Designing a nanobody against a bacterial anti-sigma factor antagonist

The starting design is a nanobody (VHH) that lies across the N-terminal strand of its target, a bacterial anti-sigma factor antagonist, and reaches onto neighbouring helices. Every structure and change in binding here is predicted, not measured.

Target sequence: MFIKKELSKEQVLLKISLPLDGETAVTFQEYLDELLAGPHKIITFDLTEVKAINSSSLGKILLFRQKLIDQVRTFQIRGCSDQLYSVFKLILFDRIIDIKKERTITI

Starting nanobody: QVQLVESGGGLAKPGGSLRLSCVATGTIFSDRIWGWYRQAPGKDRELVAEIYPGGTIDYADSVKGRFTISRDDAKNAVYLQMSDLKSEDTAVYYCNIVQIRKRGLRSVEEDYWGQGTRVTVSS

Co-folded model of the target and the binder:
């Protein structure tokens, strides 16, 4: 399940409770496009319940981040498993994305 | 289809405590987000606290460590325990439920709001 929740006029949360793979790819891209078109300055992903992520979905996240930077908007990840966080560190996502394993969100 | 009734508001002294309650009636989905919002005079309504279907809780930074949200699924109720109250907590507090329906891999969200309960913190 994807849950998109406005936290304030400036911040929106996308909570993902599905694997990010070939089956979810189209739906994931639809949510990314909606967020890019939306008005919120701060976009936060909660990946606490994401069990698996493929290379294509990692690529989608990178491109999404770049498009947000071009719009002078902020992207952050708050909440992910130890396993997913290790993947982010291995591919150096933690050097370019503000990622915290803890599900602590500033509103 | 859903009605929300808040109670427990009133006057408090700085440093005091209040407990807000909200009871939902009607058709309640298993996938739902409970929330408390507040609106001070002349300001926009803001999120105070929320609980997601899986039990994850968010707090606004301004209330973290002072307020506690909880729910009772058997009573279709949500609570806000407010401690260490400050004058800036003065507002009308609104109960909110977001009912989530799955449409394939997408979700459709519907918001329902209570009428509000007034909290005044003054010396």
């Amino acid at each position: 399940m994807f849950i998109k929740k406005e936290l304030s006029k400036e911040q929106v949360l996308l909570k993902i409770s599905l694997p990010l793979d070939g089956e979810t790819a189209v739906t994931f891209q639809e949510y990314l496009d909606e967020l890019l078109a939306g008005p919120h300055k701060i976009i936060t992903f909660d990946l606490t319940e994401v069990k698996a992520i493929n290379s294509s979905s990692l690529g989608k996240i990178l491109l999404f981040r770049q498009k947000l930077i071009d719009q002078v908007r902020t992207f952050q990840i708050r909440g992910c498993s130890d396993q997913l966080y290790s993947v982010f560190k291995l591919i150096l996502f933690d050097r370019i994305i503000d990622i915290k394993k803890e599900r602590t969100i500033t509103i | 289809q859903v009605q929300l009734v808040e109670s427990g508001g009133g006057l408090a002294k700085p440093g005091g405590s209040l407990r807000l309650s909200c009871v939902a009636t009607g058709t309640i989905f298993s996938d739902r987000i409970w929330g408390w919002y507040r609106q001070a005079p002349g300001k926009d309504r803001e999120l105070v606290a929320e609980i997601y279907p899986g039990g994850t809780i968010d707090y606004a930074d301004s209330v973290k460590g002072r307020f506690t949200i909880s729910r009772d699924d058997a009573k279709n109720a949500v609570y806000l325990q407010m401690s260490d109250l400050k004058s800036e907590d003065t507002a009308v507090y609104y109960c909110n439920i977001v009912q989530i329906r799955k449409r394939g891999l997408r979700s459709v969200e519907e918001d329902y709001w209570g009428q509000g309960t007034r909290v005044t913190v003054s010396s």

Residues are numbered sequentially along each chain, not by an antibody scheme, and swaps are always in the binder.

The binder's Ile33, Tyr37, Glu50 and Tyr52 gather around the target's Lys5, while its Pro53 and Ile100 rest on the target's Ile3. The binder's Asp44 and Asp58 form salt bridges with the target's Lys9 and Arg103. In CDR3, Leu105 and Arg106 meet the target's helical residues, and Ser107 hydrogen-bonds to the backbone of the target's Phe2. This design is the current lead as the rounds begin.

1. Is the Glu50Tyr variant, changed in CDR2, predicted to retain less affinity than the current lead? Result: Yes, it retains less. Glu50 forms a salt bridge with the target's Lys5, whereas tyrosine only packs against that lysine and the target's Ile105. The binder's Asp44 also loses its bridge to the target's Lys9. New backbone hydrogen bonds apparently cannot repay the lost charge pairs.

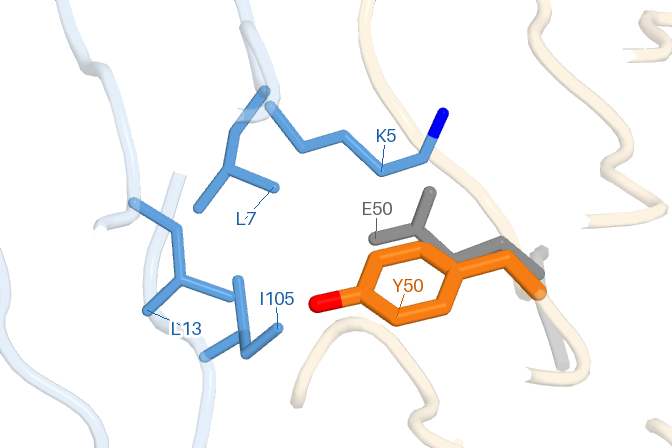
Glu50Tyr beside the target's Lys5, Leu7, Leu13 and Ile105, with the old side chain gray, the new one orange and target residues blue. These views use one predicted model apiece and draw its polar contacts as dashes; the discussion ignores those that don't recur across predictions.

2. Will Val98Asp, in CDR3, let the binder engage the target more strongly? Result: No, far less strongly, by prediction. Val98 only grazes the target's Lys5. An acid near a lysine sounds attractive, yet the variant finds no reliable pose. Perhaps this spot is too sheltered for a charge that must shed water to enter.

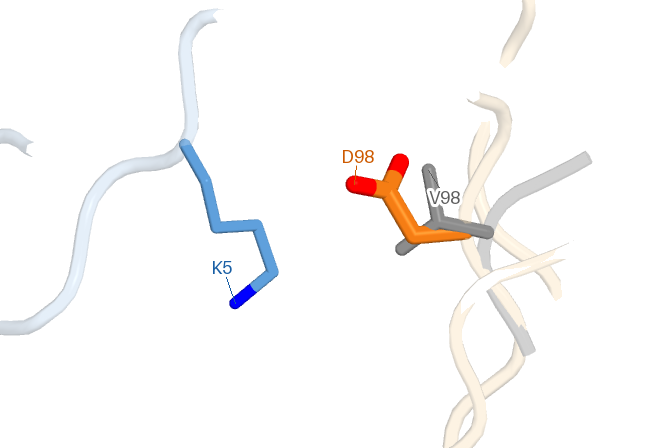
Val98Asp laid onto the earlier design's pose, near the target's Lys5.

3. How is the predicted thermodynamic favourability of binding affected by Glu50Tyr + Leu105Ile? Result: It drops sharply. The salt bridge to the target's Lys5 disappears again. The binder's new isoleucine keeps leucine's contacts with the target's Thr24 and Thr27, adding Leu18 and a backbone hydrogen bond to Phe2. The pair fares worse than Glu50Tyr alone, suggesting a further cost from isoleucine that these contacts do not explain.

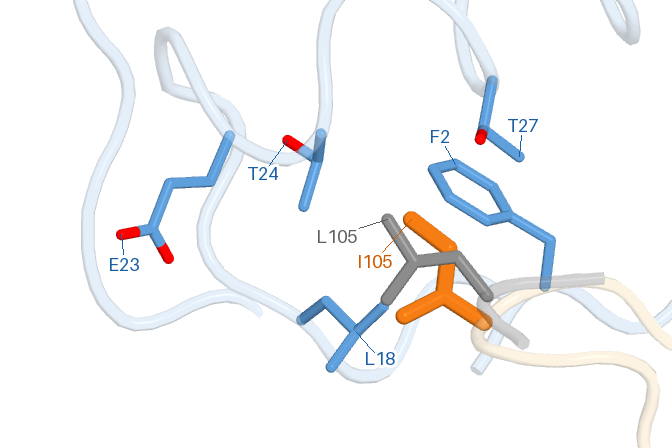
Leu105Ile among the target's Phe2, Leu18, Glu23, Thr24 and Thr27.

4. Does Tyr52Asp + Tyr59Phe, both in CDR2, leave less predicted affinity than the current lead has? Result: Yes, far less. Tyr52 covers the target's Lys5, Leu13 and Lys15, while Tyr59 just brushes the target's Ile105 and Ile107. The variant has no dependable pose. Losing the broad ring at 52 is a plausible cause, but the swaps are not separated.

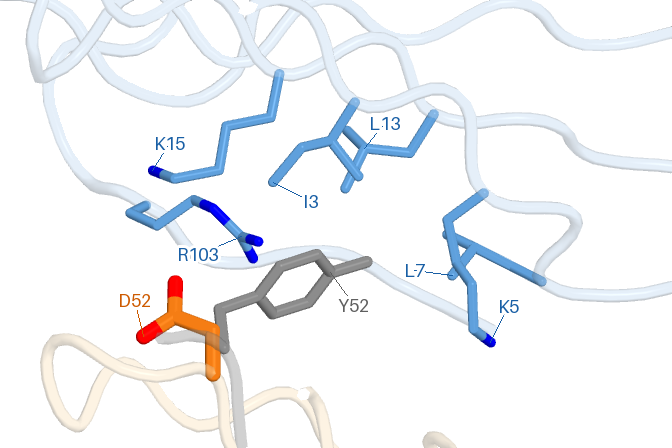
Tyr52Asp laid onto the earlier design's pose, with the target's Ile3, Lys5, Leu13 and Lys15.

5. Will Val98Phe + Glu109Thr, both in CDR3, strengthen the binder's grip? Result: No, the modelled grip is much weaker. Phenylalanine packs on the target's Ile3 and Lys5, and position 109 stays at the fringe, near Ile3 and Lys4. The pose shifts, however, and the binder's Ile33 and Tyr37 lose Lys5. The bulkier ring may displace its neighbours, though threonine could share the blame.

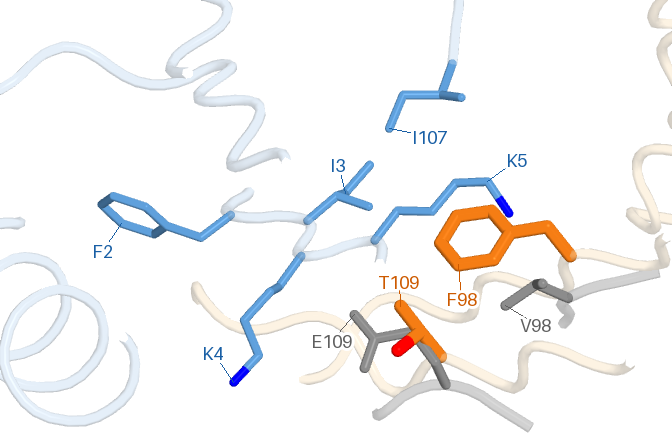
Val98Phe + Glu109Thr near the target's Phe2, Ile3, Lys4 and Lys5.

6. What does Pro53Thr, in CDR2, do to the favourability of binding? Result: It falls steeply in the prediction. Proline rests on the target's Ile3, but threonine holds no lasting contact. The binder shifts, and its Asp44 loses the salt bridge to the target's Lys9. A small polar side chain is probably a poor partner for isoleucine.

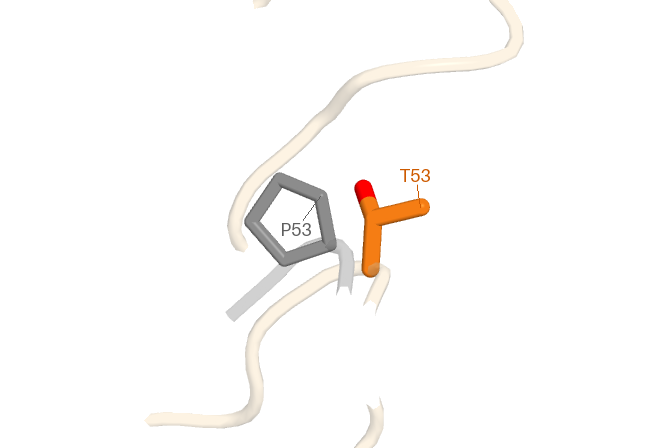
Pro53Thr, with the old binder laid onto the new pose and no target residue near enough to draw.

7. Is the Tyr52Trp variant expected to retain less affinity than the current lead? Result: No, it holds more and becomes the current lead. Tryptophan keeps tyrosine's contacts with the target's Lys5, Leu13 and Lys15 and also reaches Ile3. The binder's Val98 and Leu105 gain packing on the target's Lys5 and Leu18, respectively. The larger ring probably suits this surface because lysine stems, like leucine and isoleucine, offer hydrocarbon to lie against.

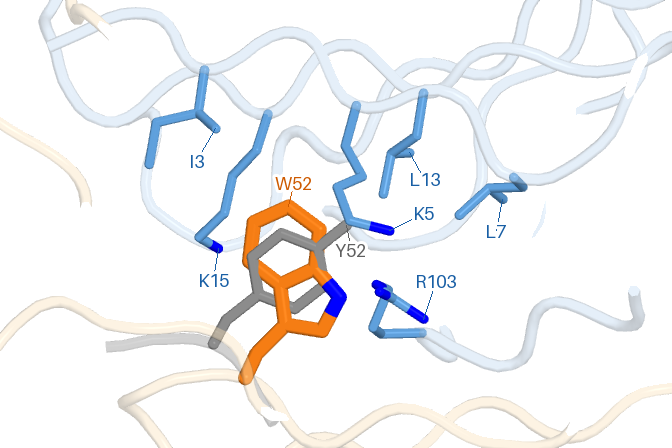
Tyr52Trp against the target's Ile3, Lys5, Leu13 and Lys15.

8. Will Leu105Ile + Ser107Tyr, in CDR3, let the binder engage more strongly? Result: No, predicted engagement is far weaker. In the current lead, both positions make backbone hydrogen bonds with the target's Phe2, and serine adds another through its hydroxyl. No convincing pose emerges for the variant. Tyrosine may crowd this close approach, but isoleucine is also suspect after round 3.

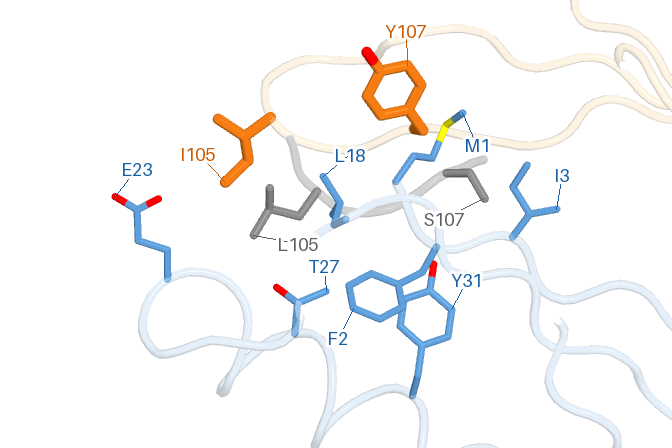
Leu105Ile + Ser107Tyr laid onto the earlier design's pose, with the target's Phe2, Leu18, Thr27 and Tyr31.

9. How does Arg106Pro, in CDR3, affect the computed favourability of binding? Result: It goes down a long way. Arginine bridges the target's helical Glu30 and Glu34 and lies against its Tyr31. Proline makes no stable contact, and the binder adopts a different pose. That fits the loss of a charged anchor, although proline may also distort the loop.

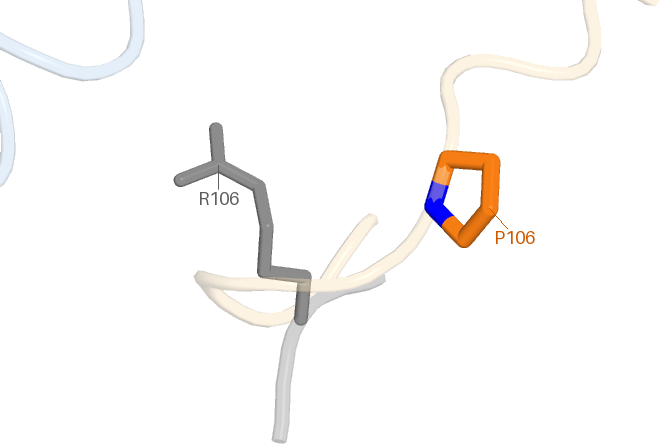
Arg106Pro, with the old binder laid onto the new pose and no target residue within drawing range.

10. Does Tyr59Phe + Ser107Met retain less affinity than the current lead? Result: Yes, much less is predicted. The variant lacks a trustworthy pose. Tyr59 hardly meets the target, whereas Ser107 is hydrogen-bonded to the target's Phe2 and Tyr31. A longer side chain without a hydroxyl at 107 seems the likelier problem, though neither swap is tested alone.

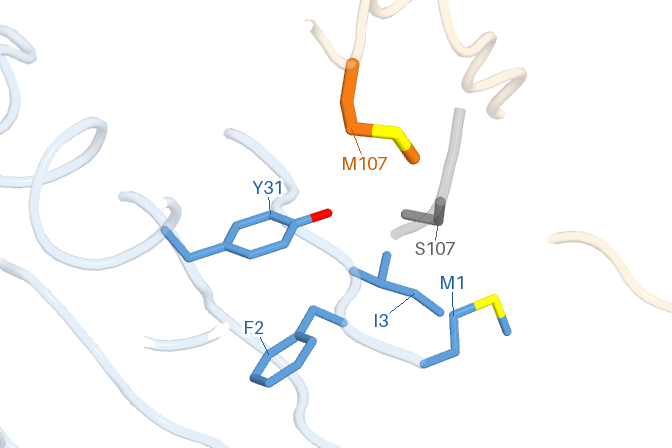
Ser107Met laid onto the earlier design's pose, near the target's Met1, Phe2, Ile3 and Tyr31.

11. Will Thr56Gln + Tyr59Met, in CDR2, give stronger engagement? Result: No, it is predicted to be weaker. Glutamine packs on the target's Arg103 as threonine does, and methionine, like tyrosine, only skims the target's Ile105 and Ile107. The binder's Leu47 even gains a contact with that Ile107. The contacts leave this decline unexplained.

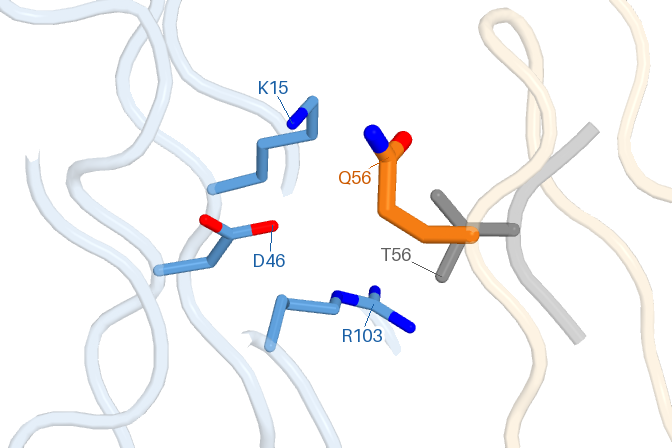
Thr56Gln beside the target's Lys15, Asp46 and Arg103.

12. How is the favourability of binding affected by Ser107His? Result: The prediction has it falling sharply. Histidine still hydrogen-bonds to the backbone of the target's Phe2, and it both packs on and hydrogen-bonds to the target's Tyr31. Yet serine's backbone-to-backbone bond with Phe2 is gone, as is its packing on the target's Met1. The ring probably keeps the two main chains from pairing closely.

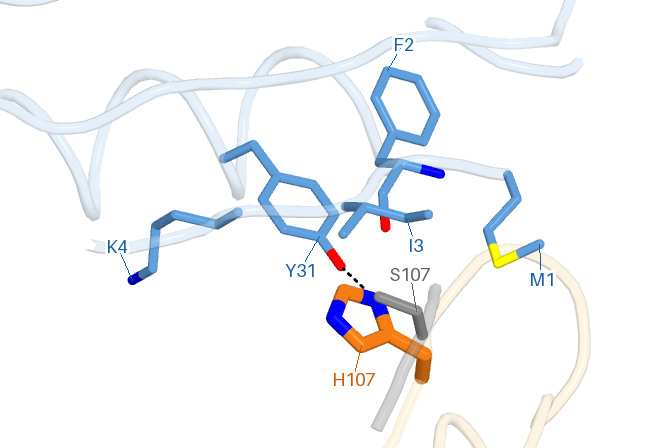
Ser107His among the target's Met1, Phe2, Ile3, Lys4 and Tyr31.

13. Is Ile100Asp + Glu109Ile, in CDR3, predicted to retain less affinity than the current lead? Result: Yes, far less. Ile100 sits on the target's Met1 and Ile3, while Glu109 lightly touches the target's Phe2, Ile3 and Lys4. The variant settles into no reliable pose. Putting a charge against hydrophobic partners is likely costly, but the change at 109 may contribute.

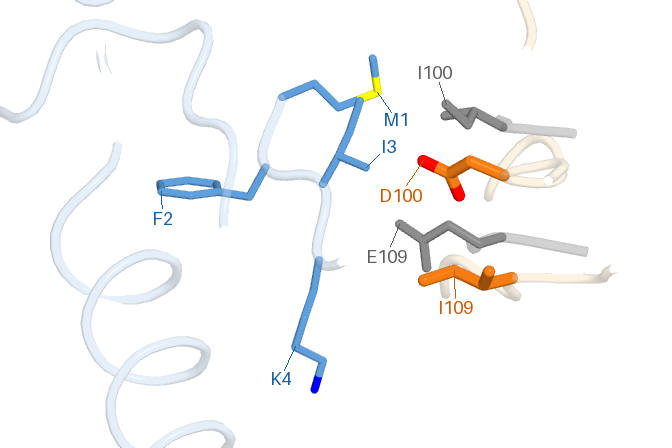
Ile100Asp + Glu109Ile laid onto the earlier design's pose, along the target's Met1, Phe2, Ile3 and Lys4.

14. Will Glu50Tyr + Arg106Asp let the binder hold on more strongly? Result: No, far less strongly in the model. The swaps remove the binder's partners for the target's Lys5, Glu30 and Glu34, and no credible pose remains. Aspartate would presumably be repelled by the glutamates that arginine attracts, on top of the cost seen for Glu50Tyr alone.

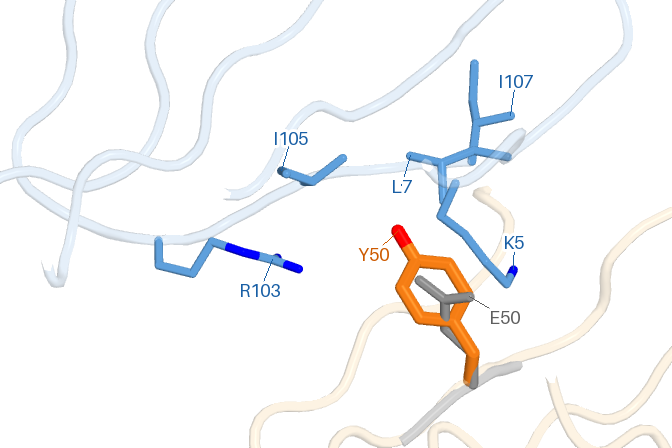
Glu50Tyr laid onto the earlier design's pose, near the target's Lys5, Leu7, Arg103 and Ile105.

15. What happens to the predicted favourability of binding with Asp58Leu, in CDR2? Result: It goes down. Leucine trades aspartate's salt bridge with the target's Arg103 for packing on the target's Leu7, Ile105 and Ile107. Meanwhile, the binder's Leu47 moves from that Leu7 to Ile107, and its Val98 loses the target's Lys5. The charge pair appears to be worth more than the added hydrophobic contact.

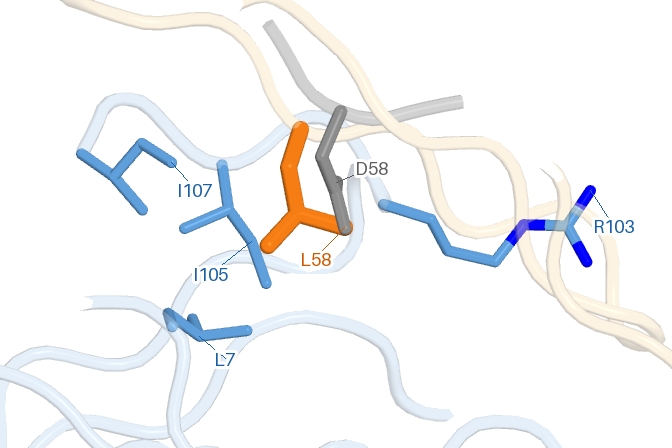
Asp58Leu beside the target's Leu7, Arg103, Ile105 and Ile107.

16. Does the Tyr59Leu variant retain less affinity than the current lead? Result: No, predicted affinity is about the same, and the current lead stays. Leucine, like tyrosine, makes only glancing contact with the target's Ile105 and Ile107. The aromatic ring therefore seems dispensable, which points toward the accompanying swaps in rounds 4, 10 and 11 without proving them responsible.

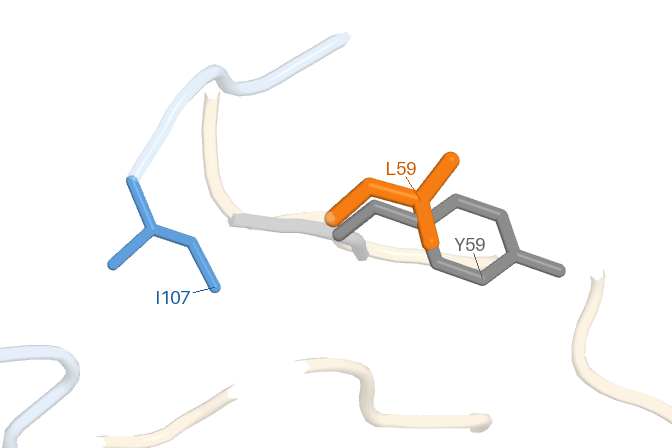
Tyr59Leu near the target's Ile107.

17. Will Pro53Phe + Gly54Glu, in CDR2, let the binder engage more strongly? Result: Yes, more strongly by prediction, and this variant, still carrying Trp52, becomes the current lead. Before the swaps, neither position has a steady contact in the Trp52 design. Now phenylalanine packs on the target's Ile3, and glutamate forms a salt bridge with the target's Lys15, despite the like charges of the target's Asp46 and Glu49 nearby. Either contact could help, and the credit cannot be divided.

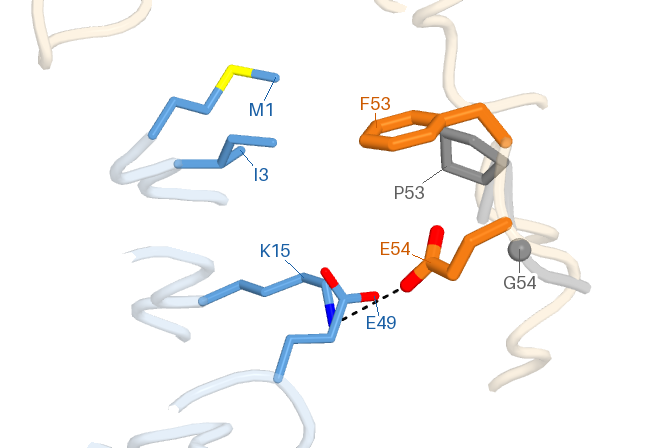
Pro53Phe + Gly54Glu with the target's Met1, Ile3, Lys15 and Glu49.

18. How does Ser107Leu affect the computed favourability of binding? Result: It drops greatly. In the current lead, serine packs on the target's Ile3 and hydrogen-bonds with its Phe2 and Tyr31. Leucine yields no dependable pose. Aromatic, polar and aliphatic replacements have all fared badly here, and all are larger than serine, so space is probably tight.

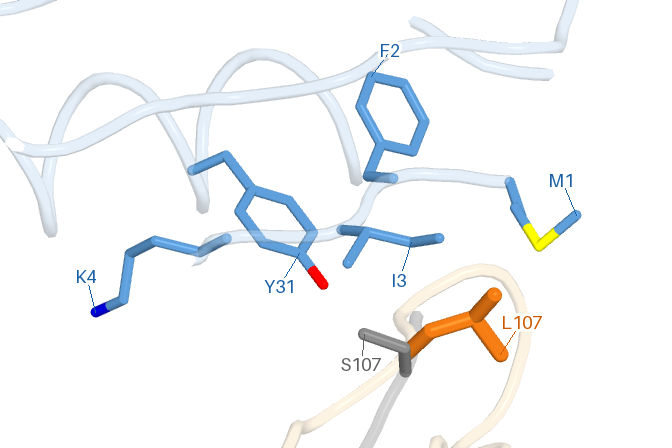
Ser107Leu laid onto the earlier design's pose, near the target's Met1, Phe2, Ile3 and Tyr31.

19. Is the Val98Gln variant expected to retain less affinity than the current lead? Result: Yes, far less. Valine scarcely touches the target's Lys5, yet glutamine leaves no convincing pose, so direct contacts explain little. Together with the aspartate and phenylalanine variants, this suggests that a compact nonpolar residue supports the loop or its neighbours.

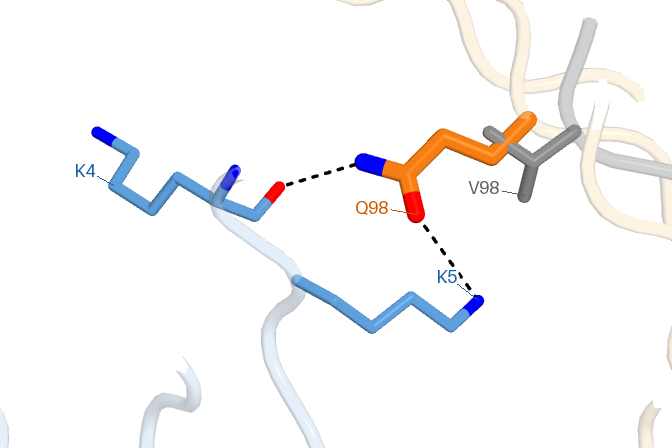
Val98Gln laid onto the earlier design's pose, near the target's Lys4 and Lys5.

The best design overall comes from round 17 and carries Tyr52Trp + Pro53Phe + Gly54Glu. It is predicted to bind far better than the starting design, with a confidently modelled interface.

Final nanobody: QVQLVESGGGLAKPGGSLRLSCVATGTIFSDRIWGWYRQAPGKDRELVAEIWFEGTIDYADSVKGRFTISRDDAKNAVYLQMSDLKSEDTAVYYCNIVQIRKRGLRSVEEDYWGQGTRVTVSS

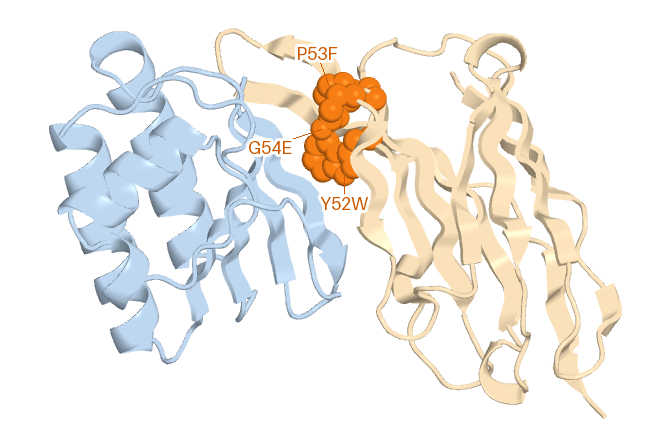
The whole final complex, with the target pale blue, the binder pale orange and the side chains that differ from the start as orange spheres.

What does this target want from a binder? The predictions favor broad hydrophobic cover over its strand residues Ile3, Lys5, Leu13 and Lys15, supplied by the binder's Trp52, with Phe53 and Ile100 also resting on Ile3. They favor matched charges around that patch: the binder's Glu50 for the target's Lys5, Asp58 for its Arg103, and Arg106 for its Glu30 and Glu34. The binder's Glu54 pairs with the target's Lys15, though its benefit is seen only together with Phe53.

In CDR3, the predictions favor a small serine at 107, where the binder pairs with the backbone of the target's Phe2, along with compact valine at 98 and, less certainly, leucine at 105. Binder position 59 tolerates leucine. They argue against trading salt bridges for packing, enlarging position 107, placing polar or bulky groups at 98 and, on evidence from paired swaps only, putting acids at 52 or 100.